# Designing a minibinder for a TonB C-terminal domain-containing protein

The target is a TonB C-terminal domain-containing protein from Flavobacteriaceae.

Target sequence: MRNLIYILIITIFFSCNKKSGELDLCGLGVLKPYYLTGLDYKGGMYAIKEKYKQEYIPVKKGKNSGIVKIRFDVNCKGETGNFEFETYNLNYESTTINNSIVNQTVLIARKLNNWIPGTDDDNESINSFKFLAIKVINGEIKEILPK

Starting design, a minibinder and the first reference: MKEVIDAIKSGNLTLKEFAEAVVELYKKNPLLIPKYWPELKSALEKIDPDFDLKNRKNAKEIVKLAKEAVGGDEELAYEVVDQLIFAQEVN

Every structure and every binding outcome below is computed by a model; none has been measured in an experiment.

## L31K, P34S and V90I

This candidate carries three mutations. In the reference, Leu31 on helix 3 of the binder lies against the target's Tyr88, Glu93 and Ser94, and nearby Pro34 rests on Tyr92. Val90, near the end of helix 5, touches Tyr92 and Leu145. Is the triple variant expected to keep, gain or lose binding to the target?

Prediction: Likely to lose binding. The starting design remains the reference.

Lys31 forms a salt bridge with the target's Glu86 but no longer touches Glu93. Ser34 and Ile90 keep their predecessors' contacts. Perhaps the new charge pair doesn't repay the loss of a greasy side chain at 31, though the three mutations can't be separated.

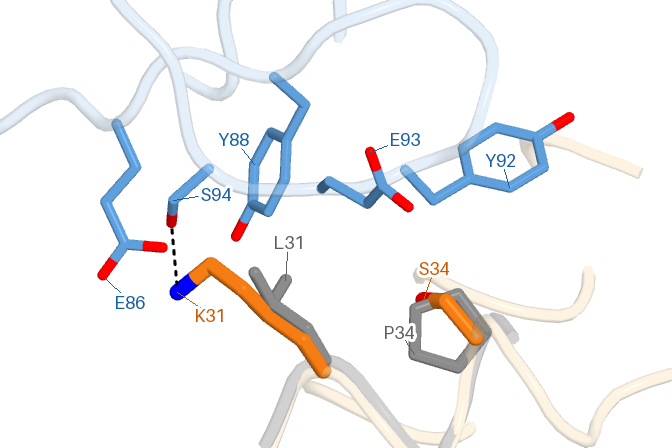
L31K and P34S, with the old side chains in gray, the new ones in orange and the target's Glu86, Tyr88, Tyr92, Glu93 and Ser94 in blue. Each close-up shows one of several predicted models, with close polar atoms joined by dashes; only those that persist from model to model count as bonds in the text.

## I85T

Ile85 sits on helix 5, where it touches the target's Tyr35 and Phe131. The mutation swaps it for a smaller, more polar residue. True or false: I85T strengthens binding to the target?

Prediction: False; binding is essentially unchanged. The reference stays as it was.

Thr85 still meets Tyr35 but loses Phe131, while the binder's Asp82 picks up a contact with Phe129. That exchange may be why the smaller side chain costs so little.

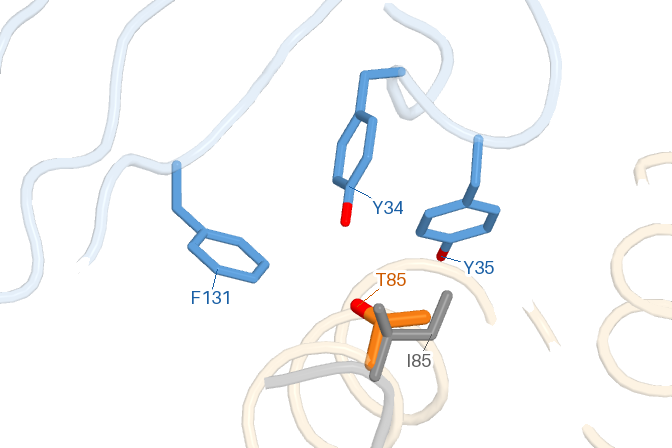
I85T beside the target's Tyr34, Tyr35 and Phe131.

## F86I

Phe86, one helical turn above Asp82 on helix 5, touches five target residues: Ile67, Lys69, Tyr88, Phe131 and Ala133. The mutation keeps the position greasy but removes the ring. Is F86I harmful or helpful to the complex with the target?

Prediction: Harmful, by a large margin. The reference doesn't change.

The model can't place this candidate with confidence, so there are no new contacts to read. As this is a single mutation, the loss belongs to it. The likely reason is that isoleucine is smaller and lacks the flat aromatic face that Phe86 offers to so many neighbors.

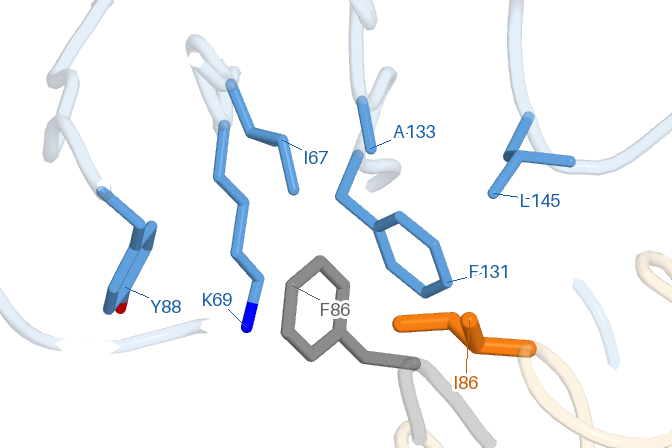
F86I among the target's Ile67, Lys69, Tyr88, Phe131, Ala133 and Leu145.

## P34Y

Pro34 on helix 3 has one partner, the target's Tyr92. The mutation puts a large aromatic residue there. Does the P34Y variant enhance binding of the binder to the target?

Prediction: No, binding is about the same. The reference holds.

Tyr34 still rests on Tyr92 and finds no other partner. Elsewhere the changes run both ways: the binder's Tyr78 gains a hydrogen bond to Lys32, while Leu31 and Phe86 both lose Tyr88. The extra size probably buys little because it adds no new contact of its own.

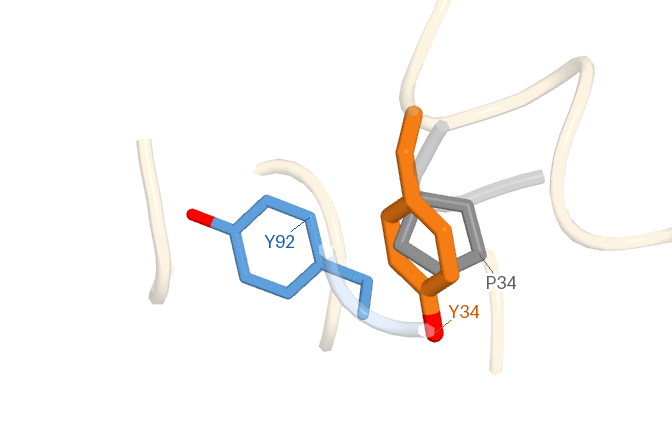
P34Y next to the target's Tyr92.

## Q88M

Gln88 is on helix 5 but has no steady contact with the target. The mutation replaces a polar side chain with a greasy one. What does Q88M do to the strength of the complex?

Prediction: Strengthens it. This candidate becomes the new reference.

Met88 doesn't touch the target either. The binder's Tyr78 gains a contact with Lys32, and Asp82 gains one with Phe129, but the contacts don't really explain the improvement. An effect within the binder itself is possible, and unproven.

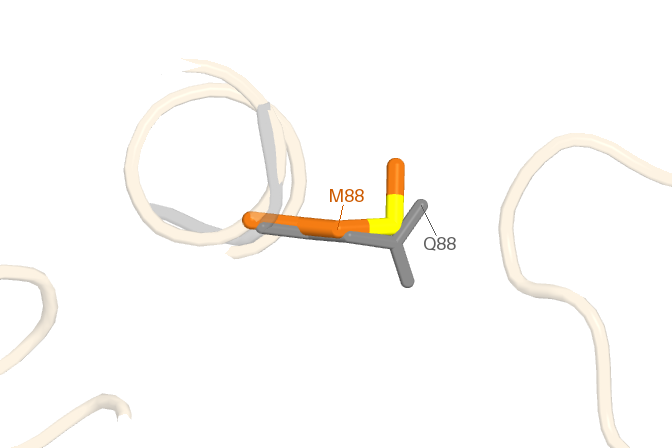
Q88M, with no target residue close enough to be drawn.

## K35D and Y78D

Lys35 on helix 3 makes only light contact with the target's Asn91, Tyr92 and Glu93. Tyr78 on helix 5 does far more: it lies against Lys32, Pro33, Leu36 and Phe129, and its backbone hydrogen-bonds to Tyr35. Both become aspartate. Is this pair expected to keep, gain or lose binding to the target?

Prediction: Likely to lose binding, and heavily. The reference is unchanged.

No reliable pose emerges. A small charged side chain is a poor substitute for a tyrosine among greasy neighbors, so Y78D is the likelier culprit, but the pair was tried only together.

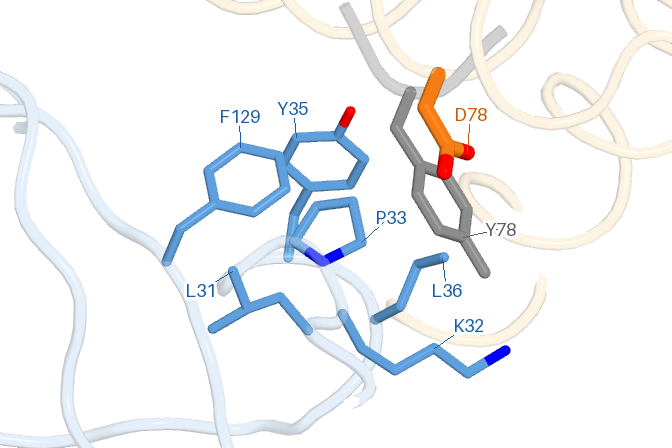
Y78D among the target's Leu31, Lys32, Pro33, Tyr35, Leu36 and Phe129.

## E45K and R56K

Glu45 on helix 3 has no steady target contact. Arg56 on helix 4 lies against the target's Leu36 and Thr37. The candidate places lysine at both positions. True or false: E45K with R56K strengthens binding to the target?

Prediction: True, binding improves. The candidate becomes the reference.

Lys56 stays against Leu36 and its side chain hydrogen-bonds to that residue's backbone, though it gives up Thr37. Lys45 still touches nothing on the target. The new hydrogen bond may help, but the gain can't be assigned to either mutation.

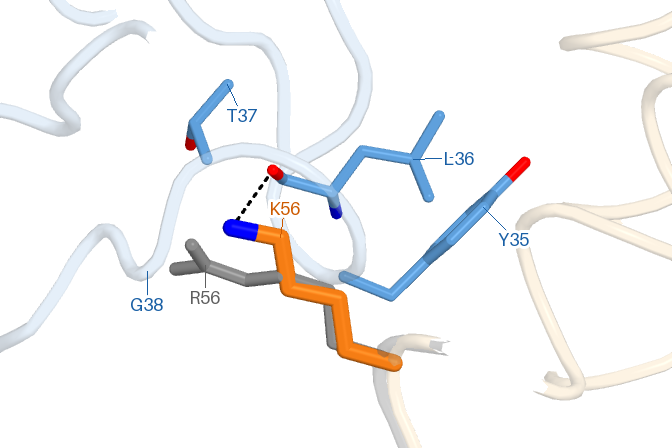
R56K near the target's Tyr35, Leu36, Thr37 and Gly38.

## K56N, Y78W and D82E

Here Lys56 gives way to a shorter side chain, Tyr78 to a larger aromatic one, and Asp82 to a longer acid. In the reference, Asp82 forms a salt bridge with the target's Lys69, touches Phe129 and Phe131, and hydrogen-bonds through its backbone to Tyr35. Is the trio harmful or helpful to the complex with the target?

Prediction: Helpful. This candidate is the new reference.

Glu82 forms salt bridges with both Lys69 and Arg71, though its backbone bond to Tyr35 is gone. Trp78 keeps most of Tyr78's contacts but loses Leu36, and Asn56 has only light contact left. The second charge pair is the most visible gain, but the trio shares the credit.

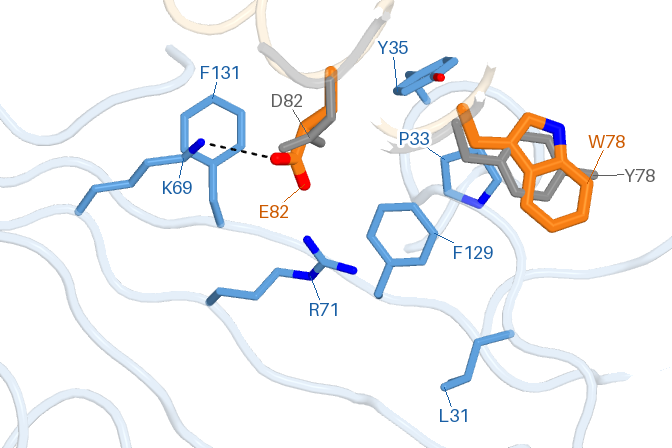
Y78W and D82E with the target's Leu31, Pro33, Tyr35, Lys69, Arg71, Phe129 and Phe131.

## V63I and E89L

Val63 on helix 4 touches the target's Tyr35. Glu89 on helix 5 lies against Leu145 and Pro146, and its side chain hydrogen-bonds to the backbone of Lys147. Does the variant with both mutations enhance binding of the binder to the target?

Prediction: No, it reduces binding by a wide margin. The reference stands.

The model finds no trustworthy pose. Leucine can't make Glu89's side-chain hydrogen bond, which is one plausible cause; the extra bulk at 63 is another.

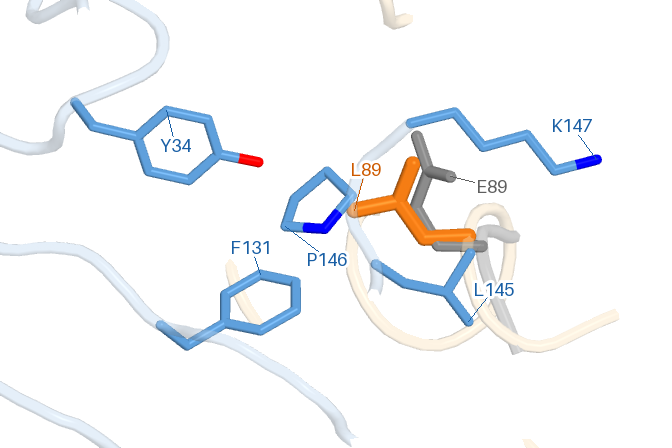
E89L laid onto the earlier design's pose, near the target's Tyr34, Phe131, Leu145, Pro146 and Lys147.

## V81W and F86R

Both positions are on helix 5. Val81 touches the target's Tyr35, and Phe86 lies against Lys69, Tyr88, Phe131 and Ala133. What does V81W with F86R do to the strength of the complex?

Prediction: Weakens it greatly. The reference remains.

Once more there is no dependable pose. Arginine would bring positive charge close to Lys69 and remove the ring, a likely source of trouble, but the much larger Trp81 may contribute.

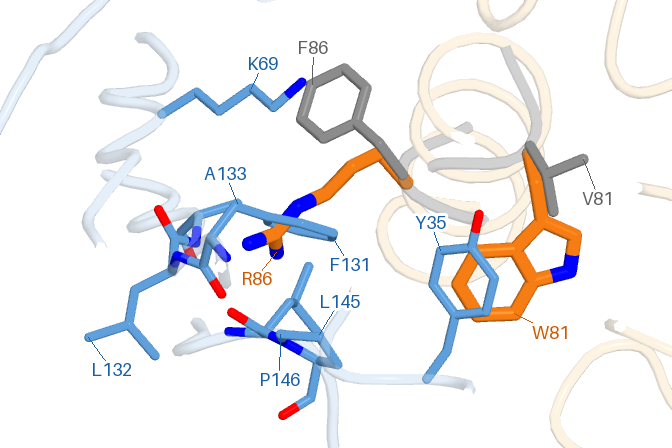
V81W and F86R laid onto the earlier design's pose, near the target's Tyr35, Lys69, Phe131, Leu132, Ala133, Leu145 and Pro146.

## A59G and A77V

These two alanines make only slight contact: Ala59 on helix 4 with the target's Tyr35 and Leu36, and Ala77 on helix 5 with Tyr35. Is the double variant expected to keep, gain or lose binding to the target?

Prediction: Likely to lose a great deal of binding. The reference is kept.

Neither new residue holds a steady contact. The binder's Val63 also loses Tyr35, and Trp78 loses both Lys32 and its backbone bond to Tyr35. Glycine tends to loosen helices, which may be part of the cause, but A77V can't be ruled out.

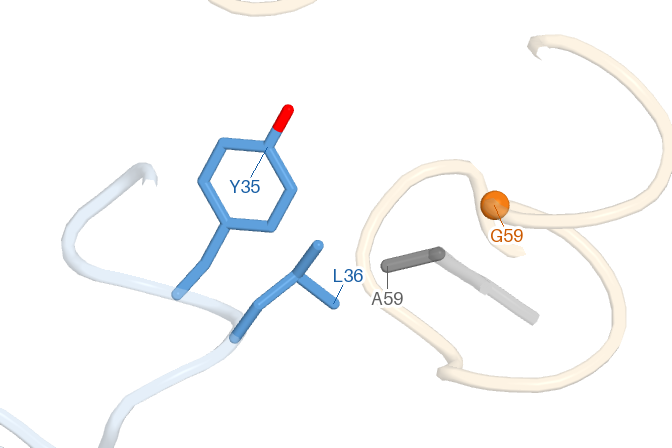
A59G beside the target's Tyr35 and Leu36.

## K60A and V81F

Lys60 on helix 4 forms a salt bridge with the target's Asp121, and Val81 on helix 5 touches Tyr35. True or false: K60A with V81F strengthens binding to the target?

Prediction: False; binding gets much weaker. The reference doesn't move.

Ala60 has no steady contact, so the salt bridge is gone. Phe81 still meets Tyr35, but Trp78 loses Lys32 and Pro33. The missing charge pair is a reasonable suspect, as is the added bulk at 81.

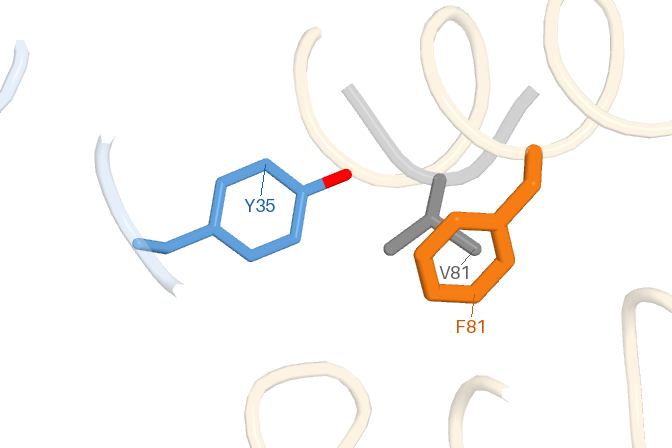
V81F against the target's Tyr35.

## L31I, W78Y and E82D

Leu31 touches the target's Tyr88, Glu93 and Ser94. Trp78 meets Lys32, Pro33 and Phe129, with a backbone bond to Tyr35, and Glu82 pairs with Lys69 and Arg71. Is this trio harmful or helpful to the complex with the target?

Prediction: Harmful, and severely so. The reference is retained.

Ile31 trades Ser94 for Tyr92. Tyr78 keeps its side-chain contacts but not the backbone bond, and Asp82 reaches only Lys69. The shorter acid's lost salt bridge may matter, yet it hardly seems enough to explain so large a drop.

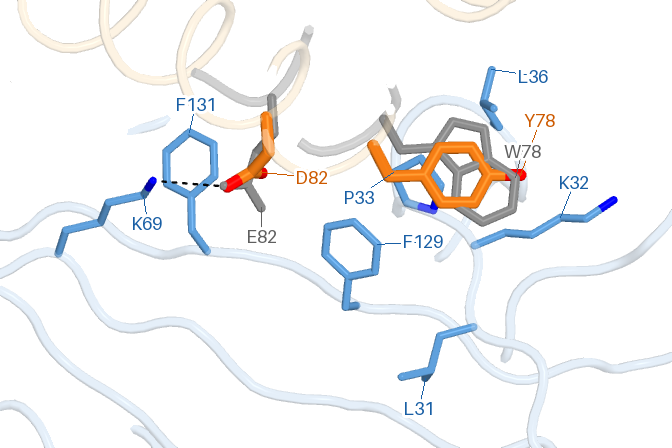
W78Y and E82D with the target's Leu31, Lys32, Pro33, Leu36, Lys69, Phe129 and Phe131.

## W78F and E82K

This candidate keeps an aromatic ring at 78 but reverses the charge at 82, where Glu82 pairs with the target's Lys69 and Arg71. Does the variant enhance binding of the binder to the target?

Prediction: No, it reduces binding. The reference is unchanged.

Phe78 retains all of Trp78's contacts. Lys82 still lies against Phe129 and Phe131, but now sits close to two like charges. That repulsion is the likeliest reason, though W78F isn't cleared.

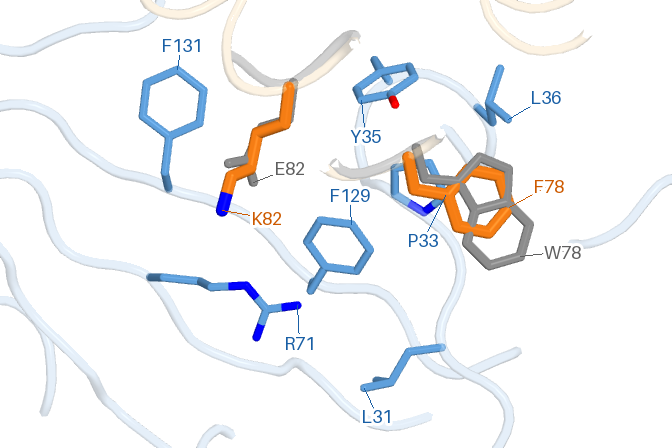
W78F and E82K near the target's Leu31, Pro33, Tyr35, Leu36, Arg71, Phe129 and Phe131.

## N56L and W78L

Asn56 only grazes the target's Tyr35 and Leu36, whereas Trp78 is well surrounded. Both become leucine. What does the pair do to the strength of the complex?

Prediction: Weakens it severely. The reference stays in place.

Leu56 settles against Leu36, a local gain. Leu78 keeps Pro33 and the backbone bond to Tyr35 but loses Lys32 and Phe129. The missing aromatic ring at 78 probably outweighs the gain at 56.

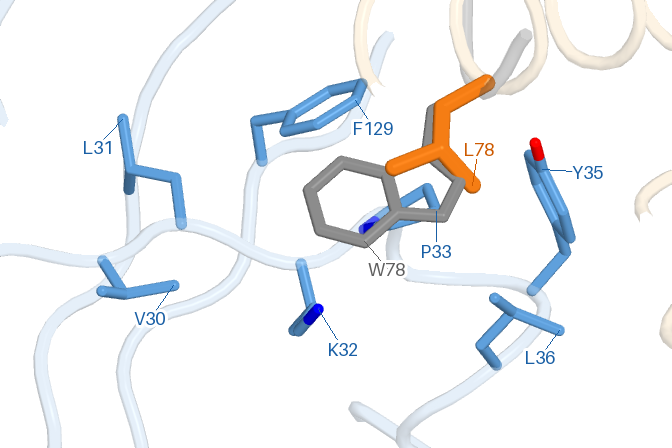
W78L among the target's Val30, Leu31, Lys32, Pro33, Tyr35, Leu36 and Phe129.

## N56K and W78Y

Lysine returns at 56 and tyrosine at 78, while Glu82 stays. Is this variant expected to keep, gain or lose binding to the target?

Prediction: Likely to gain binding. The candidate becomes the reference.

Lys56 regains its side-chain hydrogen bond to Leu36's backbone. Tyr78 hydrogen-bonds to Lys32, touches Leu36 as well as Trp78's former partners, and keeps the backbone bond to Tyr35. Both residues gain polar and greasy contacts, so they may well share the credit.

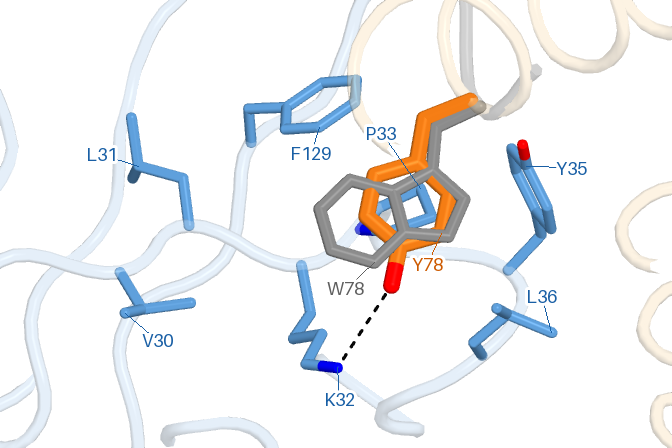
W78Y among the target's Val30, Leu31, Lys32, Pro33, Tyr35, Leu36 and Phe129.

## The overall best

The last candidate is the best of the series, with predicted binding far better than the start. It differs from the starting design by E45K, R56K, D82E and Q88M.

Final design: MKEVIDAIKSGNLTLKEFAEAVVELYKKNPLLIPKYWPELKSALKKIDPDFDLKNKKNAKEIVKLAKEAVGGDEELAYEVVEQLIFAMEVN

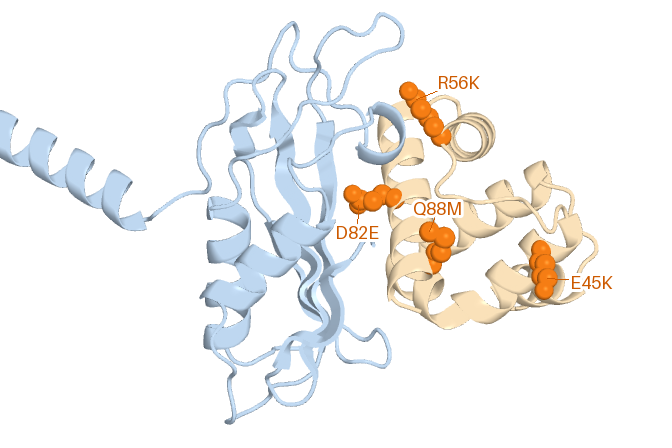
The whole final complex, with the target in pale blue, the binder in pale orange and the side chains that differ from the start as orange spheres.

## What this target wants from a binder

The predictions favor an aromatic anchor at 86, set among Ile67, Lys69, Tyr88, Phe131 and Ala133. Losing the ring there is costly even as a single mutation. They also favor an aromatic residue at 78, with tyrosine in the best design; aspartate and leucine fare badly, though always alongside another mutation.

Position 82 wants an acid facing Lys69 and Arg71. The final design differs from the earlier reference with Lys56 and Tyr78 only by D82E, and it ranks higher, so the longer acid earns that gain. Lysine there is best avoided.

Lysine suits position 56, beside Leu36, and position 60, opposite Asp121, with less certainty because neither was tested alone. Small greasy residues at 63 and 81, leucine at 31 and glutamate at 89 are also safer kept, with the same doubt. Positions 34 and 85 look more forgiving, since P34Y and I85T change little. Q88M helps without touching the target, a reminder that contacts don't explain everything.